# Nanobody mutations at the surface of a RelE/ParE family toxin

The starting design is a 122-residue nanobody (VHH) that lies across the helices and an adjoining strand of its target, a type II toxin-antitoxin system RelE/ParE family toxin from the Terrabacteria group. All structures and effects on binding are computed, and none has been tested experimentally.

Target sequence: MYEIIFYDTADGKCPVQDFLDSLDSKFLAKTLRTIDLLETNGPLLREPYSKPLENGIFELRTKHGSDINRVFYFFIIGQKIILTNGIIKKTNKTPKSAIDLAKKYKTDYEWRHRNEQL

Starting nanobody: QVQLVESGGGLVQAGASLRLSCAASGSGLSSPINVMGWYRQAPGKQRELVAAISSAKDKTNYADSVKGRFTISRDRAKNMVYLQMNSLKPEDTAVYYCNFLGLSRDYVIDSWGQGTQVTVSS

Predicted structure:
Amino acid sequence: MYEIIFYDTADGKCPVQDFLDSLDSKFLAKTLRTIDLLETNGPLLREPYSKPLENGIFELRTKHGSDINRVFYFFIIGQKIILTNGIIKKTNKTPKSAIDLAKKYKTDYEWRHRNEQL
Amino acid sequence: QVQLVESGGGLVQAGASLRLSCAASGSGLSSPINVMGWYRQAPGKQRELVAAISSAKDKTNYADSVKGRFTISRDRAKNMVYLQMNSLKPEDTAVYYCNFLGLSRDYVIDSWGQGTQVTVSS
Repeated sequence: MYEIIFYDTADGKCPVQDFLDSLDSKFLAKTLRTIDLLETNGPLLREPYSKPLENGIFELRTKHGSDINRVFYFFIIGQKIILTNGIIKKTNKTPKSAIDLAKKYKTDYEWRHRNEQL
Repeated sequence: QVQLVESGGGLVQAGASLRLSCAASGSGLSSPINVMGWYRQAPGKQRELVAAISSAKDKTNYADSVKGRFTISRDRAKNMVYLQMNSLKPEDTAVYYCNFLGLSRDYVIDSWGQGTQVTVSS
């Protein structure tokens, strides 16, 4: 069982919460059940639900009709999962701009939390 | 944790109306992102979504088979969710379940009620 944590930007925005708030109720329900699988399985979660990307970034995938949303995440010490941002695309190919944003958020999170183990 | 208690089921004739109620309680109700919904399961069939209402401005969604006949609504002050079921058909016969899906900043909540039977006779 892993802990689910939302990434917050330095100015107090929460990109993944904003993304989830944009979904219709059925897509949101499916997405929350997919996040539940991630919470339960952690790094054991595999395709079609999870795919490793680069720099320790993973994508969590939820299908609803012809749409696929992706929530990006990474692991930290202590069985914790940080959700960074999400997108909806009709294709299976994840845009590089979304991956780059997730990497930026991971770097920001790691820098701002570098002293939490003191 | 979230606890859910359904009520309002019963036996009615085709064309009648029923109003189902779902009372929610527990610490998980404060989850900033949530969906509450009504699902139904007829004998020998899989549980299917009937209607859902989300934390995002109470956006609603309905199964095609119930659009125009059923209305989901939410009373946030009383932690109640309702399903108004009009023009009932024998095909609506099922056990109706209330569901709470929530995402807190720590965990996912997926809670179900015990169900309430709706039977529509021809």

Numbering is sequential along each chain and follows no antibody scheme. Target residues are labeled as such; all others belong to the nanobody.

In CDR1, I33 rests against target F6, Q17, L20, L28 and L32, while CDR2 covers target D21, S25 and K26. CDR3 lays L101, L103 and V108 along the helix spanning target A29 to E39, and the backbone of D106 pairs with that of target I4. Y39, N99 and D110 converge on target R33.

## 1. A52L

A52 in CDR2 only grazes target S25. When A52L is modeled, the complex is stabilized, and the mutation is kept. Leucine packs against target S25 and K26, probably filling space that alanine leaves open.

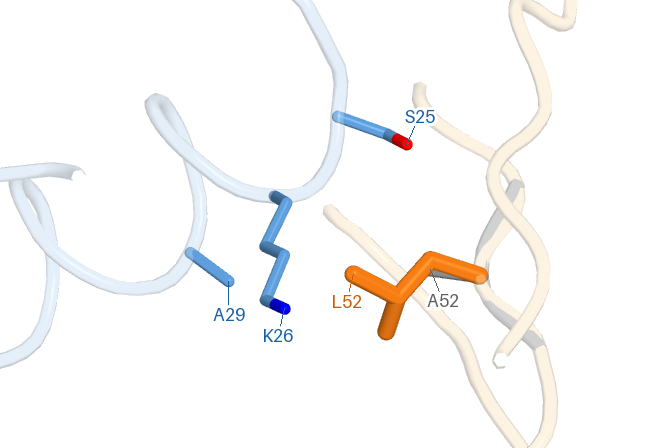
A52L beside target S25, K26 and A29, with the old side chain gray, the new one orange and target residues blue. Here and below, any dashes link polar atoms that lie close in one sampled model; some don't hold up in repeat predictions, and the text doesn't count them.

## 2. P32S, K59R and V108I

P32 brushes target Q17, K59 lies loosely near target D21, and V108 contacts target I35, D36 and E39. The model suggests that these mutations likely diminish binding, and they are dropped. S32 hydrogen-bonds to target Q17, R59 to the target D21 backbone, and I108 reaches target L32. However, D106 loses its backbone pairing with target I4, which may outweigh those gains.

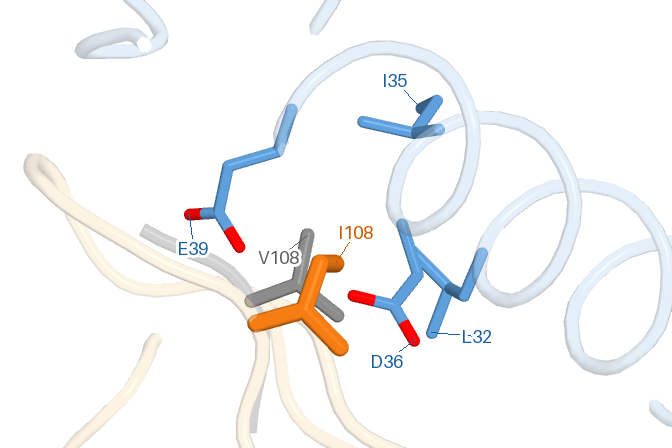
V108I with target L32, I35, D36 and E39.

## 3. I33L, L101F and R105E

I33 sits among target Q17, L20, L28 and L32, L101 covers target A29, L32 and R33, and R105 forms a salt bridge with target D8. Judged against the best design so far, the combination confers greatly diminished predicted binding and is discarded. No reliable pose emerges. Crowding by phenylalanine or repulsion between E105 and target D8 could contribute, but the effects cannot be separated.

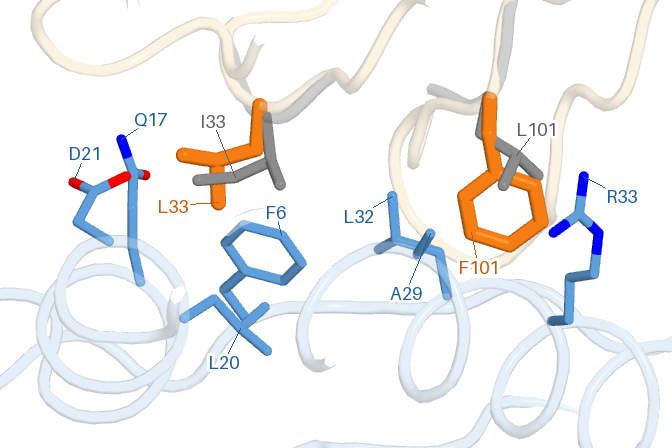
I33L and L101F laid onto the earlier pose, with target F6, Q17, L20, D21, A29, L32 and R33.

## 4. S54A and D106R

S54 rests on target S25, and D106 holds its negative charge close to target E3. The pair is predicted to be affinity-enhancing and is carried forward. A54 keeps the same contact, while R106 packs against target E3, forms a salt bridge with it and preserves the backbone pairing. Turning repulsion into attraction is the likeliest explanation, although S54A may contribute.

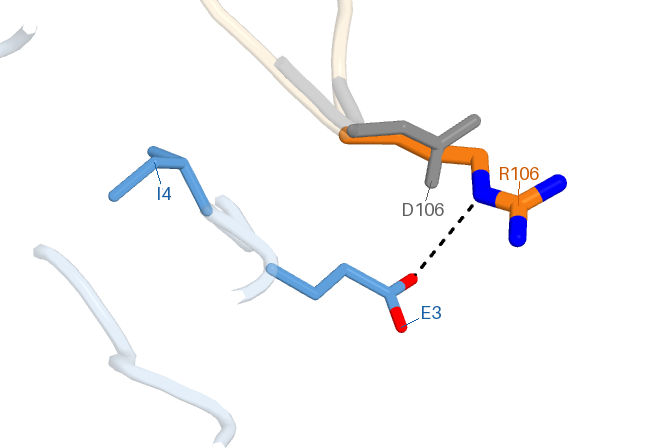
D106R with target E3 and I4.

## 5. I33T, L52Q and V108Y

I33 contacts target Q17, L20, L28 and L32, L52 covers target S25 and K26, and V108 meets target I35, D36 and E39. In the model, this form performs far worse than the best design so far and is not retained. T33 and Q52 gain hydrogen bonds, but T33 leaves target L32, Y108 holds only target D36, and R106 loses its backbone pairing. The new polar contacts appear to be poor compensation for hydrophobic fit.

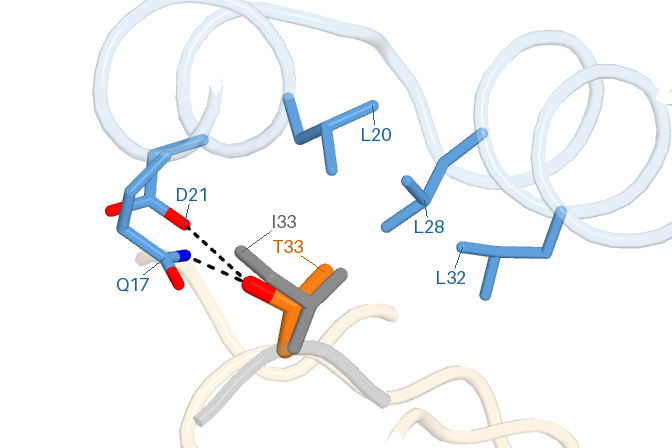
I33T with target Q17, L20, D21, L28 and L32.

## 6. K57G, G102Y and L103Y

K57 has no stable contact, G102 skims target L32, and L103 lies against target I4, F6, L32 and I35. Modeling these mutations stabilizes the complex, and all are kept. G57 and Y102 make no lasting contact. Y103 packs against target I4 and F6 and hydrogen-bonds to the target I4 backbone. R106 gains target I5 and Y107 gains target M1, although R105 loses its salt bridge. A firmer hold on the strand may explain the gain.

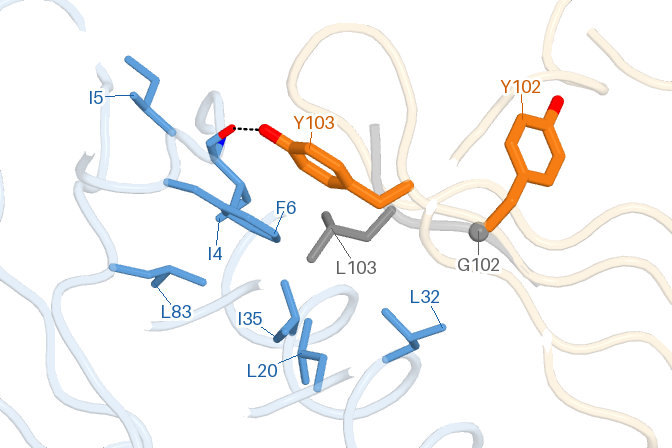
L103Y and G102Y with target I4, I5, F6, L20, L32, I35 and L83.

## 7. Y103L, Y107G and V108F

Y103 engages target I4 and F6, Y107 covers target M1, E3 and E39, and V108 packs against target L32, I35 and D36. According to the model, the changes likely diminish binding sharply, so they are dropped. L103 lacks the tyrosine's hydrogen bond, G107 retains little contact, F108 loses target I35, and the R106 backbone pairing breaks. CDR3 seems to loosen from the strand.

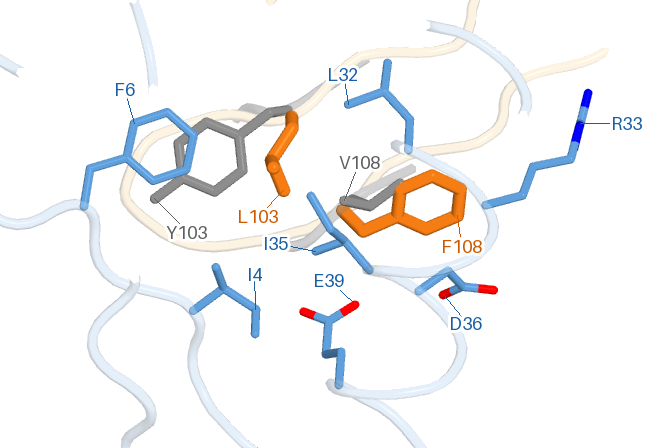
V108F and Y103L with target I4, F6, L32, R33, I35, D36 and E39.

## 8. Y103D and Y107F

Y103 is anchored at target I4 and F6, and Y107 at target M1, E3 and E39. Relative to the best design so far, the pair confers much weaker predicted binding and is set aside. D103 scarcely reaches target F6, whereas F107 keeps target M1 and E39. Placing a short, charged side chain beside hydrophobic residues is probably the larger cost.

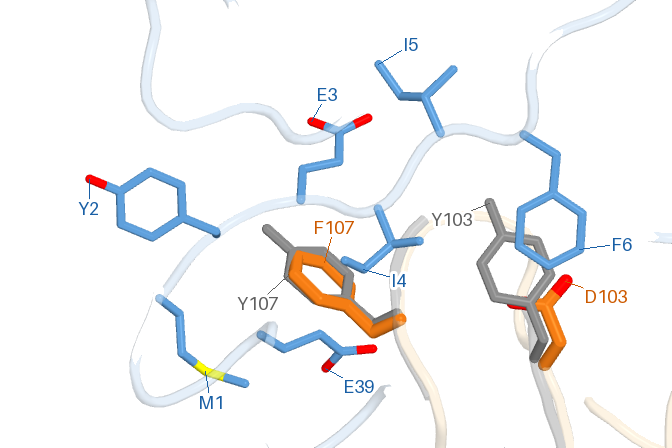
Y107F and Y103D with target M1 through F6 and E39.

## 9. P32R and R106Y

P32 lightly touches target Q17 and D21, while R106 bridges to target E3 but also sits near positively charged target K80. The pair is predicted to be roughly affinity-neutral and is not adopted. R32 stays peripheral. Y106 lies along target E3, I4 and I5 with its backbone pairing intact, so added packing and relief from repulsion may offset the lost salt bridge.

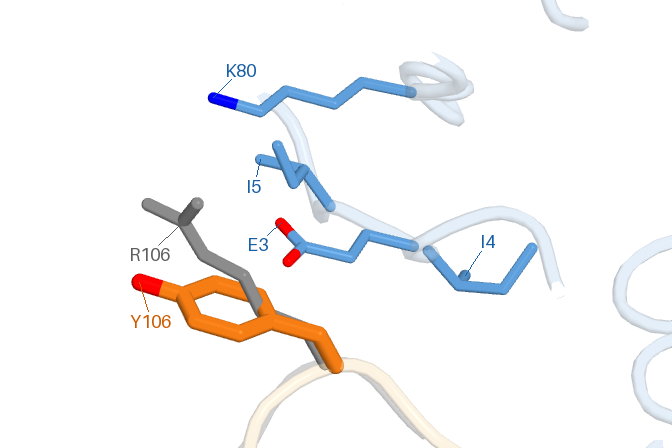
R106Y with target E3, I4, I5 and K80.

## 10. P32S and L52F

P32 skirts target Q17 and D21, and L52 fits against target S25 and K26. This form is predicted to perform far worse than the best design so far and is discarded. Its placement on the target is uncertain. Phenylalanine may be too bulky for position 52, though P32S, also present in trial 2, could share responsibility.

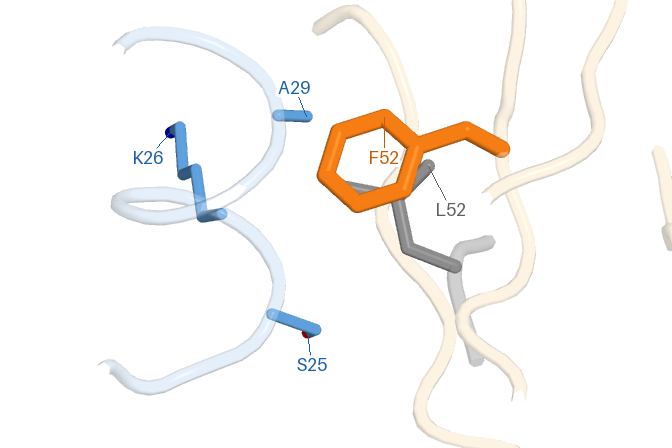
L52F with target S25, K26 and A29.

## 11. N34F

N34 in CDR1 makes only glancing contact with target L28. When N34F is modeled, the complex is essentially unaffected, and asparagine stays. Phenylalanine is just as marginal, suggesting that its ring finds little target surface to cover.

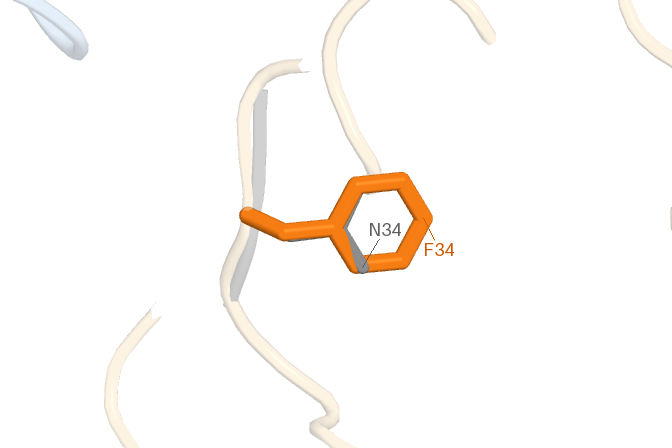
N34F, with no target residue close enough to be drawn.

## 12. I33Y, Y107N and V108N

I33 contacts target F6, Q17, L20 and L32, Y107 covers target M1, E3 and E39, and V108 rests on target L32, I35 and D36. The model indicates that these mutations likely diminish binding severely, and none is kept. No dependable pose is available to explain this. Tyrosine may overfill the site at 33, while the asparagines remove nonpolar surface from CDR3.

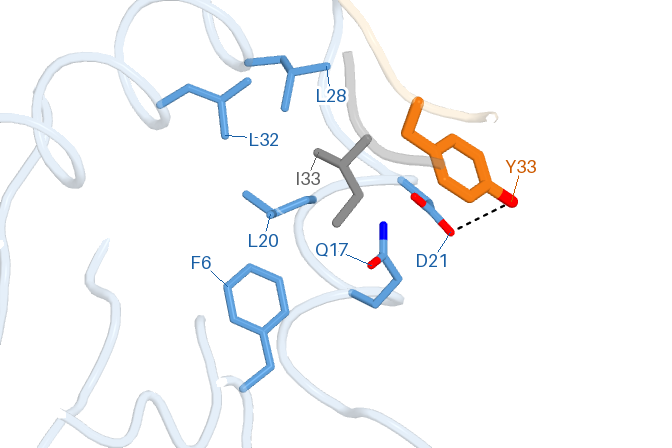
I33Y with target F6, Q17, L20, D21, L28 and L32.

## 13. D110K

D110 in CDR3 forms a salt bridge with target R33. Compared with the best design so far, D110K confers greatly diminished predicted binding and is rejected. The nanobody can no longer be placed with confidence. This mutation alone accounts for the loss, most likely because it replaces attraction to the arginine with repulsion.

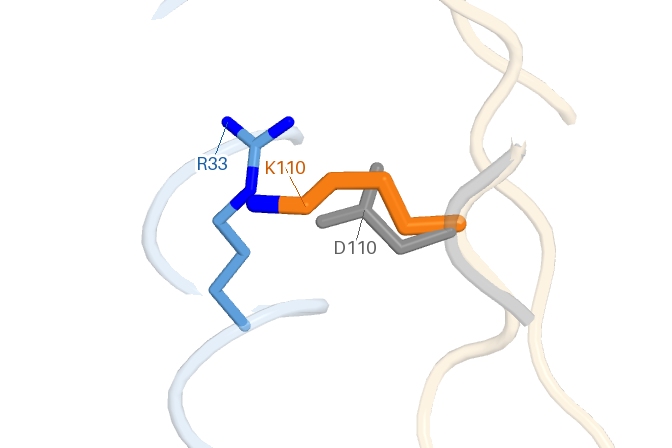
D110K laid onto the earlier pose, with target R33.

## 14. L101W, Y107Q and V108F

L101 and V108 share target L32 along the helix, and Y107 contacts target M1, E3 and E39. The set is predicted to be strongly affinity-reducing and is dropped. The model settles on no convincing arrangement. Large rings may not fit against the helix, and glutamine may not replace the tyrosine's broad packing surface.

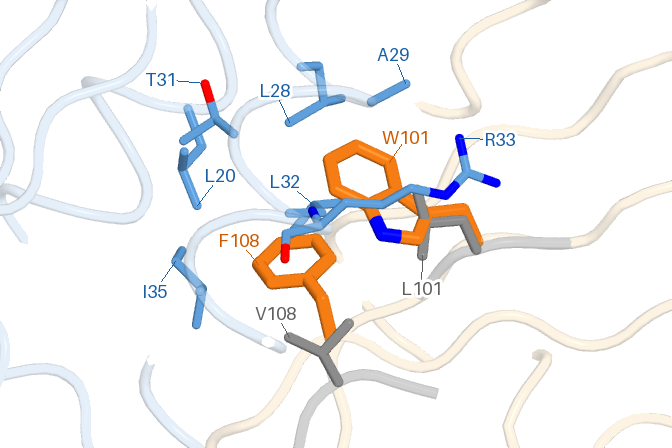
V108F and L101W laid onto the earlier pose, with target L20, L28, A29, T31, L32, R33 and I35.

## 15. Y103I

Y103 packs against target I4 and F6 and hydrogen-bonds to the strand backbone. In the model, the Y103I form performs far worse than the best design so far, so tyrosine stays. I103 touches target F6 and L32 but not target I4, and R106, Y107 and V108 each lose some packing. The R105 salt bridge returns without rescuing the design. Hydrophobicity alone appears insufficient here, with tyrosine's reach and hydroxyl probably helping to position the loop.

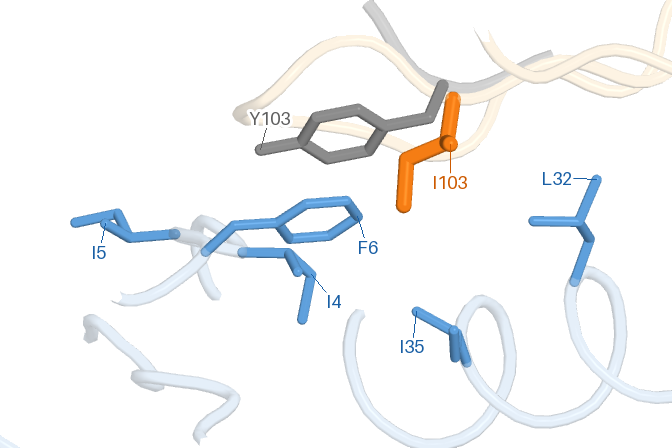
Y103I with target I4, I5, F6, L32 and I35.

## 16. N99D

N99 in CDR3 hydrogen-bonds to target R33. Modeling N99D leaves the complex about as stable as before, and the mutation is not taken up. The contact becomes a salt bridge, which may add little because D110 already balances the arginine's charge.

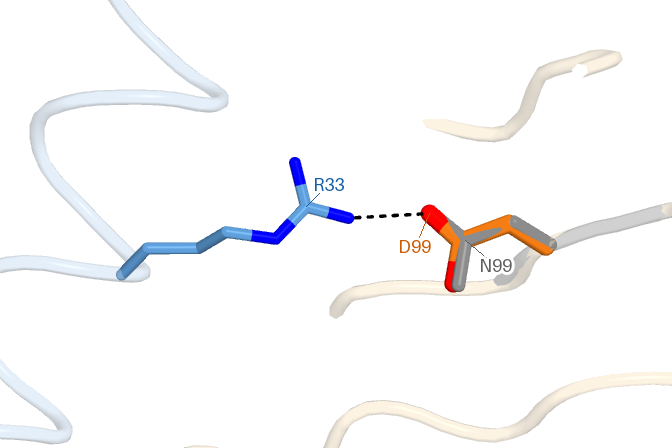
N99D with target R33.

## 17. P32V, L52V and S104N

P32 brushes target Q17 and D21, L52 covers target S25 and K26, and S104 has no persistent contact. From the model, these mutations likely enhance binding, and they are kept. V52 retains leucine's partners, V32 remains marginal and N104 stays unengaged, while some contacts elsewhere are lost. The contacts do not explain the improvement.

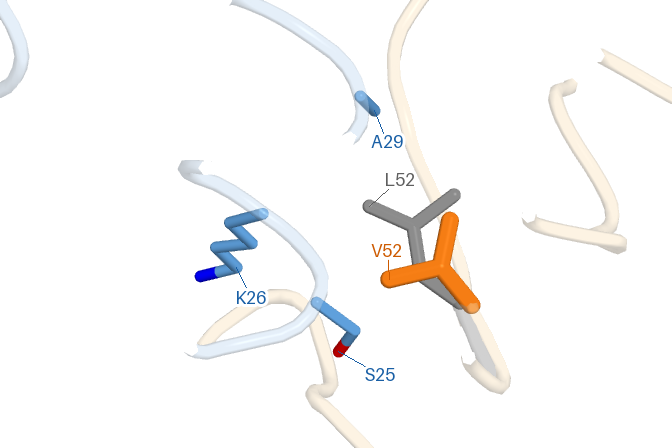
L52V with target S25, K26 and A29.

## The final design and the target's preferences

The best design overall comes from trial 17 and differs from the start by P32V, A52V, S54A, K57G, G102Y, L103Y, S104N and D106R. It is predicted to bind far better than the starting nanobody, and its interface is modeled with confidence.

Final nanobody: QVQLVESGGGLVQAGASLRLSCAASGSGLSSVINVMGWYRQAPGKQRELVAVIASAGDKTNYADSVKGRFTISRDRAKNMVYLQMNSLKPEDTAVYYCNFLYYNRRYVIDSWGQGTQVTVSS

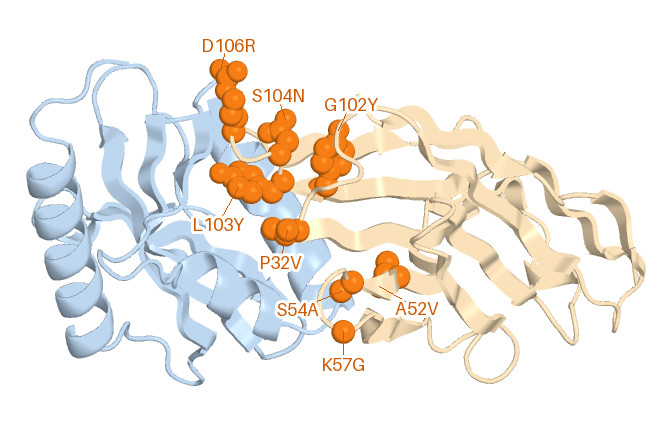
The final complex, with the target pale blue, the nanobody pale orange and side chains that differ from the start as orange spheres.

Along the target strand, the predictions favor tyrosine at 103 and backbone pairing between position 106 and target I4. Arginine at 106 complements target E3, although tyrosine also appears tolerated. Y107 extends the packing to target M1 and E39.

On the helices, they favor aliphatic side chains of moderate size: I33, L101, V108, and valine or leucine at 52. Variants with aromatic or polar residues at these sites all fare much worse, though each carries several mutations, so the individual costs are unknown.

Around target R33, they favor an acidic residue at 110, supported by hydrogen bonds from Y39 and N99, with aspartate about as good at 99. The clearest changes to avoid, each tested alone, are a positive charge at 110 and an aliphatic replacement such as isoleucine for Y103.